# Side-chain choices for a minibinder against a thioesterase domain

The target is a thioesterase domain-containing protein from Desulfuribacillus. The site combines the edge of a beta sheet, the helix beside it and a stretch near the C-terminus. The binder has 64 residues and lays its first strand along that sheet edge. All structures and outcomes here come from computation, and none has been tested experimentally.

Target sequence: MKVVYHANYAVWFEVARTNALRETGHSYKEMEQLGVVMPVVELNCKYKRPATYDDILEVHAQIITFTGVKLVFRYKVIHKERQELLAEGETVHAFLKHGRPINLKKQHPEFAELITNVMEGSNV

Starting binder: QDKRYKLIFVPTIDAKGDVYSIIILLIEEDEDGNEKELERLQVLRKIKTKDGDEDVIVRKRTRN

This is the structural model for those sequences.
Amino acid sequence: MKVVYHANYAVWFEVARTNALRETGHSYKEMEQLGVVMPVVELNCKYKRPATYDDILEVHAQIITFTGVKLVFRYKVIHKERQELLAEGETVHAFLKHGRPINLKKQHPEFAELITNVMEGSNV
Amino acid sequence: QDKRYKLIFVPTIDAKGDVYSIIILLIEEDEDGNEKELERLQVLRKIKTKDGDEDVIVRKRTRN
């Protein structure tokens, strides 16, 4: 079968957002070391054209919403060579610390500011 | 009026999710929602040390 299994798009989204968050520097790792996790509470994906297992993909990730309790990423999966949109989607994340919901803007404002700066483009 | 800016993170991956390169796009958005790419930054691959540690090297291509 040439066509990629549809669940792989969620893996590709995870790769893209993980790279985006790690590019904020050491602060993402520090947040994890303090016990803050960012589970996916909602995932959607719209499949436009199939991908194959031999394809090279550009996975666009953008933070589109950050309220302190909620973080939303938007993704586009682009076939690198053809520059065709293959899929698009969103993930919605909560913030938990030691299993309890938190507002990151209240409990860790320095980390929240970094996310806001990435979303607004002020640290480039 | 005031322009807004956003970042888009673009890893290039294969179907297994292995990352070949990472580009960061700086996008300027006007009040009408029109987008203009201002900068394109290439993040270089991590360099493995003999102890397995990895270094991340970030290189800018252009900026105005």

Each variant is made from, and compared with, the best design so far, called the reference. Substitutions are always in the binder.

## The helix beside the sheet

Is predicted binding to the target worse or better with I22->Y?

Result: Better. In the binder's second strand, I22 rests against N19 of the target helix. Tyrosine keeps that contact and adds a hydrogen bond to the N19 backbone, which may explain the gain, although binder L26 loses touch with target V124. This variant becomes the reference.

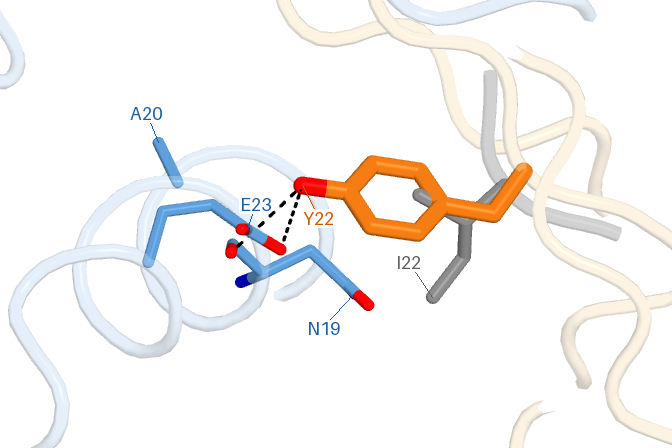
I22->Y near target N19, A20 and E23, with the old side chain in gray, the new one in orange and target residues in blue. These views use one predicted model apiece and draw its polar contacts as dashes; the discussion ignores those that don't recur across predictions.

F9->Y: keep or toss, going by predicted binding?

Result: Keep; modelled binding improves. In the first strand, F9 sits against target A20, E23 and V118, and its backbone pairs with target A61. Tyrosine preserves all of this, and its hydroxyl reaches the V118 backbone. The benefit probably comes from adding a hydrogen bond without giving up the ring. Y9 joins the reference.

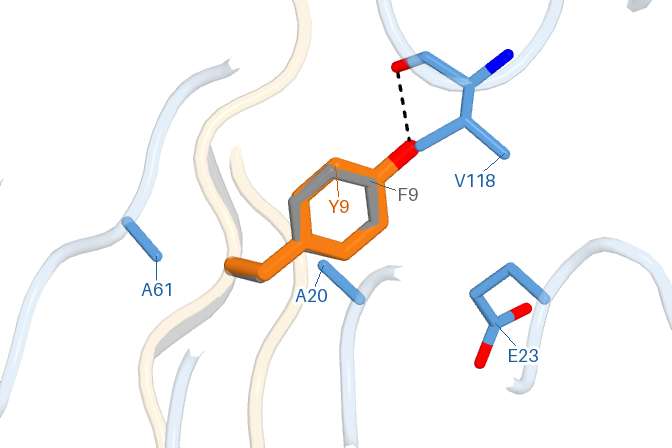
F9->Y among target A20, E23, A61 and V118.

## The first strand and its neighbours

Should T12->V be considered a gain-of-binding variant?

Result: No, it is predicted to lose a great deal of binding. T12, in the first strand, lies against target K80, and with valine the binder cannot be placed reliably. Valine is similar in shape and lacks the hydroxyl, but T12 shows no hydrogen bond to the target, so the contacts do not explain the loss. The reference keeps T12.

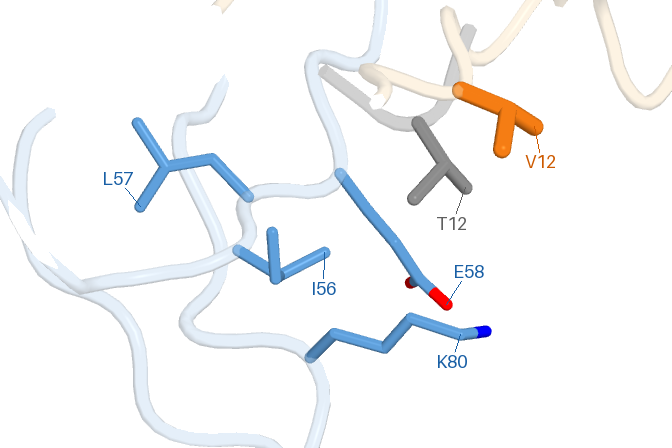
T12->V, overlaid on the reference pose, beside target I56, L57, E58 and K80.

Consider L7->H. Does it raise, lower or preserve predicted binding?

Result: Preserves it. In this reference, L7 touches only target G121, near the C-terminus, and histidine does the same. Its ring can form hydrogen bonds but finds no steady target partner here. L7 stays.

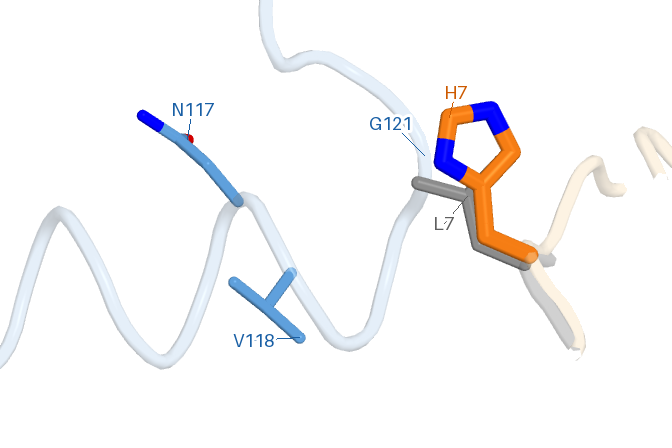
L7->H near target N117, V118 and G121.

How would you characterise the effect of I8->E on predicted binding?

Result: Very unfavourable: computed binding suffers badly. I8 lies against H60 on the target's edge strand, whereas the glutamate variant has no dependable pose. Replacing a beta-branched hydrophobic residue with a flexible, charged one plausibly weakens both that contact and the strand itself. I8 is retained.

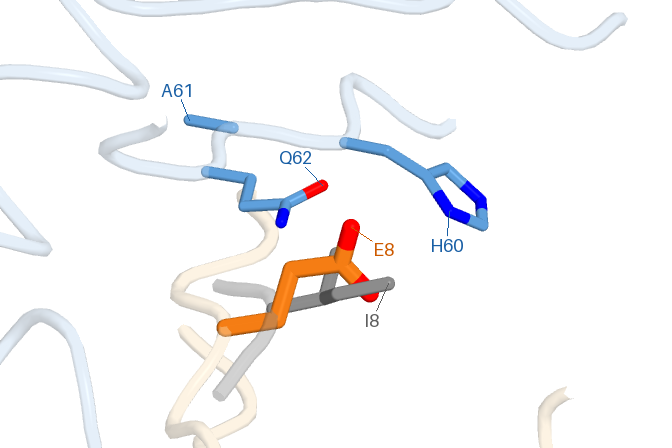
I8->E, overlaid on the reference pose, beside target H60, A61 and Q62.

Is modelled binding worse or better with A15->E?

Result: Far worse. Binder A15, in the loop after the first strand, touches target Y53 and hydrogen-bonds through its backbone to target W12. With glutamate, the arrangement of the complex becomes uncertain. A long, charged side chain may be hard to accommodate against these aromatic residues. The reference is unchanged.

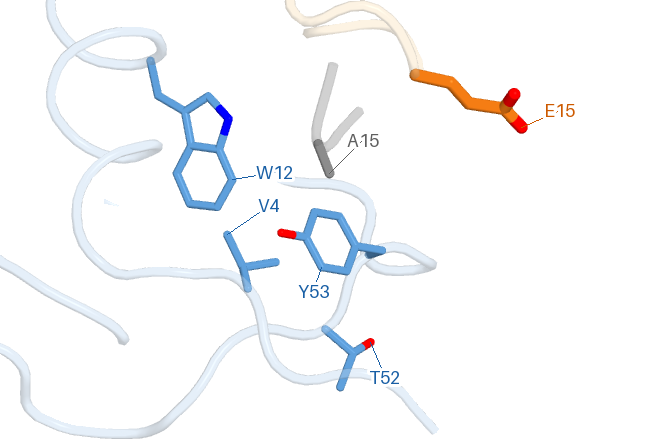
A15->E, overlaid on the reference pose, near target V4, W12, T52 and Y53.

K6->R, I13->T and L26->F together: keep or toss, going by predicted binding?

Result: Toss; expected binding worsens sharply, and no convincing pose remains. In the reference, K6 touches target Q62, while L26 in the second strand has no consistent target contact. I13 sits against target W12, L57 and V59 and pairs with the L57 backbone. Putting a smaller, polar threonine on that hydrophobic patch is a plausible cause, but the three substitutions cannot be separated. None is carried forward.

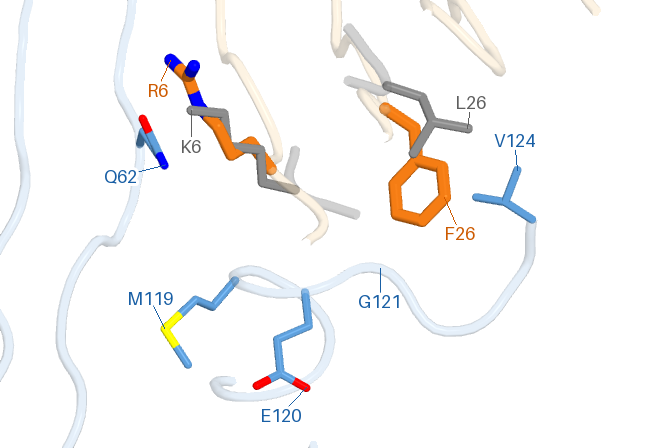
K6->R and L26->F, overlaid on the reference pose, with target Q62, M119, E120, G121 and V124.

## Between the target helices and around the edges

Should Y9->D be considered a gain-of-binding variant?

Result: No, it suffers a large predicted loss, with no trustworthy placement on the target. Aspartate is too short to reproduce the ring's contacts with target A20 and V118 or the hydroxyl's hydrogen bond. It would also bring a negative charge near target E23. Either could contribute, and Y9 stays.

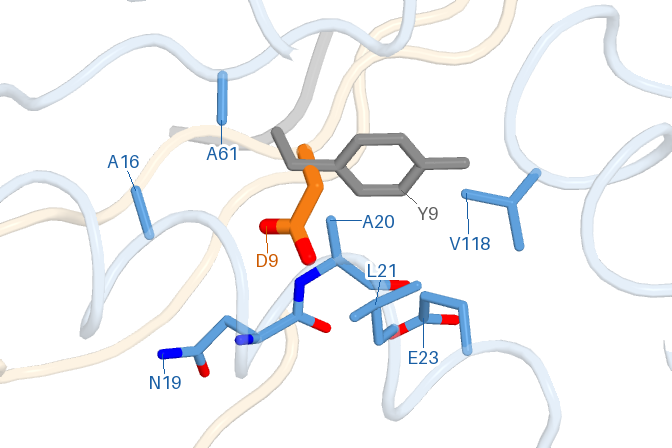
Y9->D, overlaid on the reference pose, with nearby target residues including A20, E23, A61 and V118.

Consider Y9->L with G17->D and E54->V. Does this raise, lower or preserve predicted binding?

Result: Lowers it greatly, leaving the pose unresolved. Leucine is hydrophobic but has neither the ring nor the hydroxyl that Y9 sets against the target. The other substitutions are in binder loops: G17 only grazes target W12 and V15, and E54 makes no lasting contact. Losing Y9 is a likely cause, though replacing glycine can also strain a turn. All three are dropped.

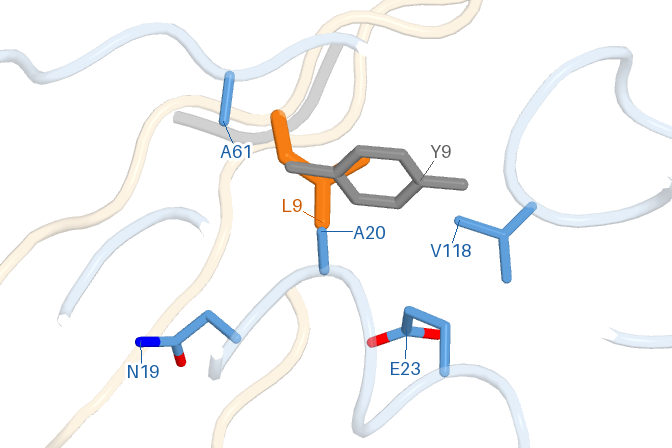
Y9->L, overlaid on the reference pose, near target N19, A20, E23, A61 and V118.

What is the effect of Y5->V on predicted binding?

Result: Neutral: computed binding is about the same. At the start of the first strand, Y5 only brushes target M119 and E120, and valine brushes E120 alone. In this pose there seems to be little contact to lose. The reference keeps Y5.

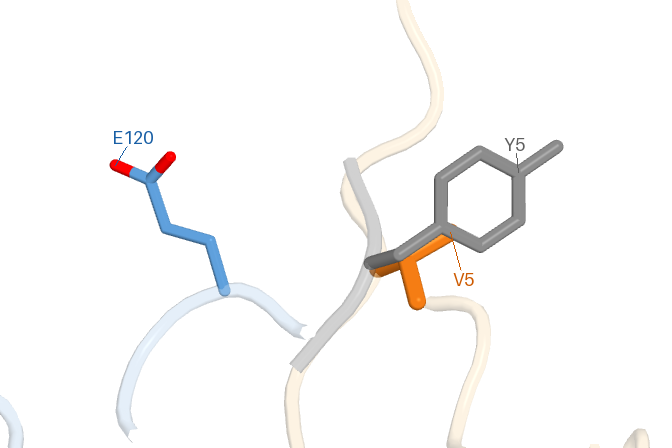
Y5->V beside target E120.

Is predicted binding worse or better with Y9->I?

Result: Far worse. The binder no longer settles into a credible position. Isoleucine is uncharged and favours strands, so charge alone cannot account for the losses at position 9. Phenylalanine and tyrosine both give a defined complex while the aspartate, leucine and isoleucine variants do not, suggesting that the space by target A20, E23 and V118 needs an aromatic ring. Y9 remains.

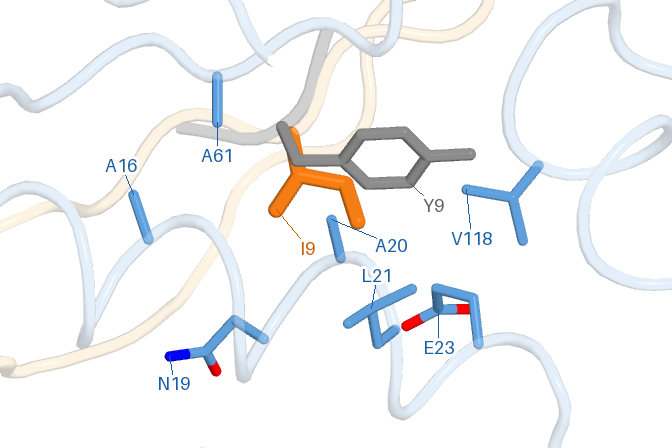
Y9->I, overlaid on the reference pose, with nearby target residues including A20, E23, A61 and V118.

E54->A: keep or toss, going by predicted binding?

Result: Either; modelled binding is essentially unaffected. Neither residue makes a steady target contact from this loop. The glutamate appears dispensable, which makes E54->V a less likely cause of the earlier triple variant's loss. The reference stays as it is.

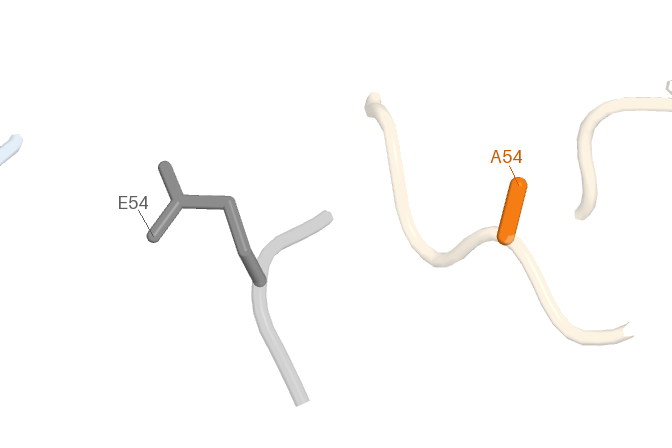
E54->A, with the old binder overlaid on the new pose and no target residue close enough to draw.

## The sheet edge and the target's C-terminal stretch

Should the combination of K6->Y, P11->I and T12->V be considered a gain-of-binding variant?

Result: Yes, it is predicted to gain binding. All three lie in the first strand. Y6 touches target Q62 as lysine did, and V12 touches target K80 as threonine did. I11 keeps proline's contacts with target A16 and V59, including the backbone pairing, and also reaches target V15 and N19. Elsewhere, binder I8 gains contact with target Q62, binder I13 loses its side-chain contacts with target W12 and V59, and binder A15 loses its hydrogen bond to W12.

Isoleucine suits a strand better than proline and may cover more of the helix, but no substitution can be credited individually. T12->V, so damaging alone, is tolerated here, so its effect evidently depends on the surrounding sequence. All three enter the reference.

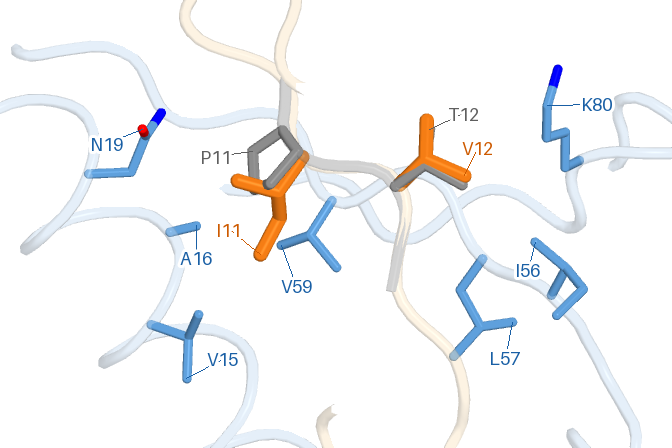
P11->I and T12->V, with nearby target residues including V15, A16, N19, V59 and K80.

Consider A15->V. Does it raise, lower or preserve predicted binding?

Result: Preserves it. Binder A15 now touches only target Y53. Valine keeps that contact, adds target V4 and W12, and restores the backbone hydrogen bond to W12, yet these additions bring no clear benefit. The position seems to accept a small hydrophobic residue, in contrast to the earlier glutamate. A15 stays.

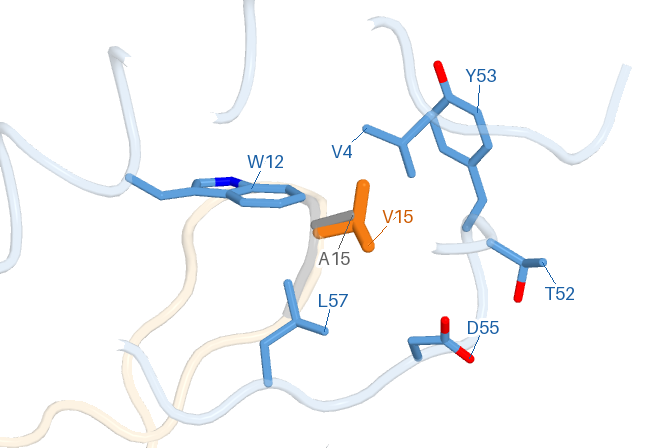
A15->V with nearby target residues including V4, W12 and Y53.

How would you characterise the combined effect of L7->H, Y22->I and R63->K on predicted binding?

Result: Favourable: computed binding improves. L7 now touches target E120 and G121 and pairs with the backbone of target M119. Histidine keeps the pairing and hydrogen-bonds to the backbones of target N117, V118 and E120. Nearby, binder Y5 gains a backbone hydrogen bond with target G121 and contacts with G121 and S122.

Y22 has by now lost its hydrogen bond to target N19, so returning to isoleucine keeps the remaining contact. Position 63, in the fourth strand, has no steady target contact with either residue. Binder I11 loses side-chain contacts with target V15, N19 and V59.

The new bonds around H7 are a plausible source of the gain, but this variant does not isolate them, and L7->H alone was neutral in an earlier reference. All three are carried forward.

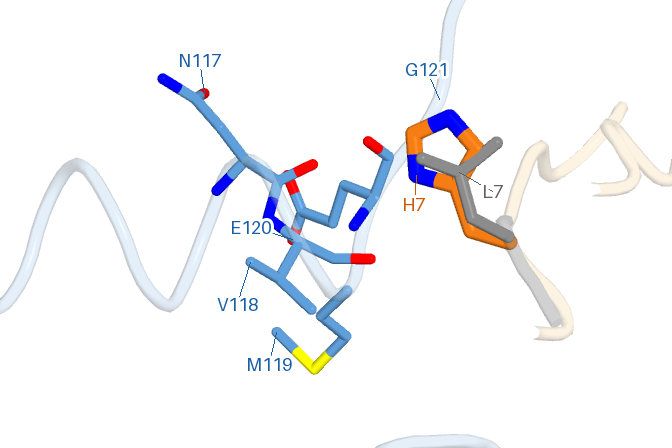
L7->H beside target N117, V118, M119, E120 and G121.

Is predicted binding worse or better with Y5->K, V19->S and L38->T?

Result: Far worse, and the binder's placement becomes unreliable. In the reference, Y5 lies along target G121, S122 and N123, and L38 in the third strand also touches N123. Binder V19, in a loop, only skims target V15 and N19. All three replacements are more polar, and two may loosen the hold on the target's tail. Y5->V was harmless before Y5 made these contacts, so it does not settle which substitution matters. None is kept.

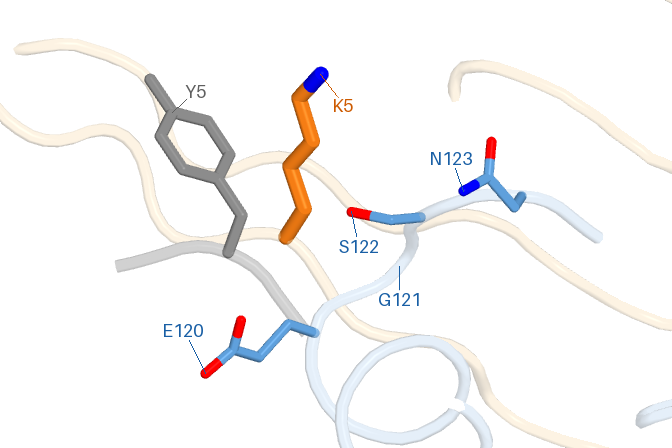
Y5->K, overlaid on the reference pose, beside target E120, G121, S122 and N123.

I8->V: keep or toss, going by predicted binding?

Result: Either; expected binding hardly changes. Valine touches target H60 and Q62 just as isoleucine does. Set beside I8->E, this suggests that hydrophobic, strand-favouring character matters more here than exact size. The reference keeps I8.

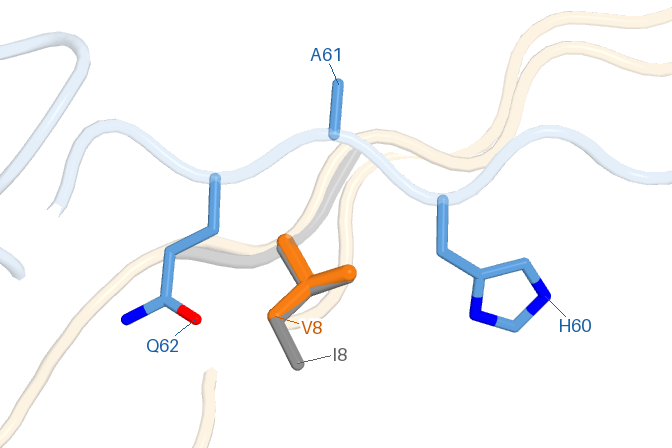
I8->V beside target H60, A61 and Q62.

## What this target wants from a binder

The best design is the reference reached with L7->H, Y22->I and R63->K. Its predicted binding is far better than that of the starting binder, and its interface is modelled with confidence. The net substitutions are K6->Y, L7->H, F9->Y, P11->I, T12->V and R63->K.

Final binder: QDKRYYHIYVIVIDAKGDVYSIIILLIEEDEDGNEKELERLQVLRKIKTKDGDEDVIVRKRTKN

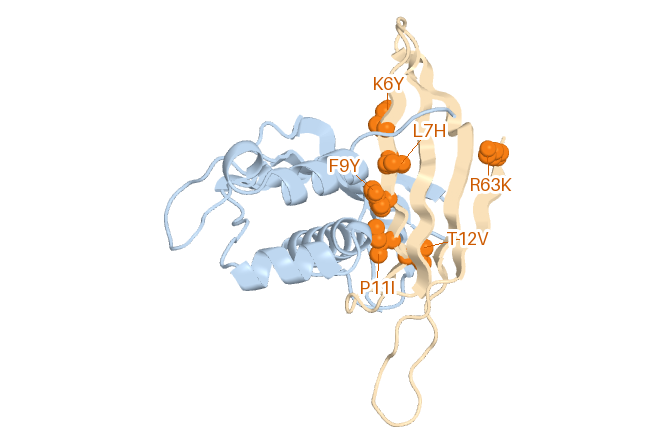
The final complex, with the target in pale blue, the binder in pale orange and side chains that differ from the start as orange spheres.

The predictions favour a binder whose first strand carries the interface, with the backbones of positions 9, 11 and 13 pairing with target A61, V59 and L57. Position 9 has the clearest preference: an aromatic ring against target A20, E23 and V118, ideally tyrosine for its added hydrogen bond. Position 8 suits isoleucine or valine, and position 15 alanine or valine.

With support only from combined substitutions, the predictions also favour isoleucine at 11 and 13, and H7 and Y5 hydrogen-bonding to the backbone of the target's C-terminal stretch. Position 22 can meet target N19 with tyrosine or isoleucine, depending on context. Binder R59 forms a salt bridge with target E23 in the final model, though no variant tests its value.

The modelled outcomes argue against acidic residues at 8, 9 and 15, and against aliphatic replacements for the ring at 9. They also discourage T12->V on its own, since it is tolerated only alongside K6->Y and P11->I.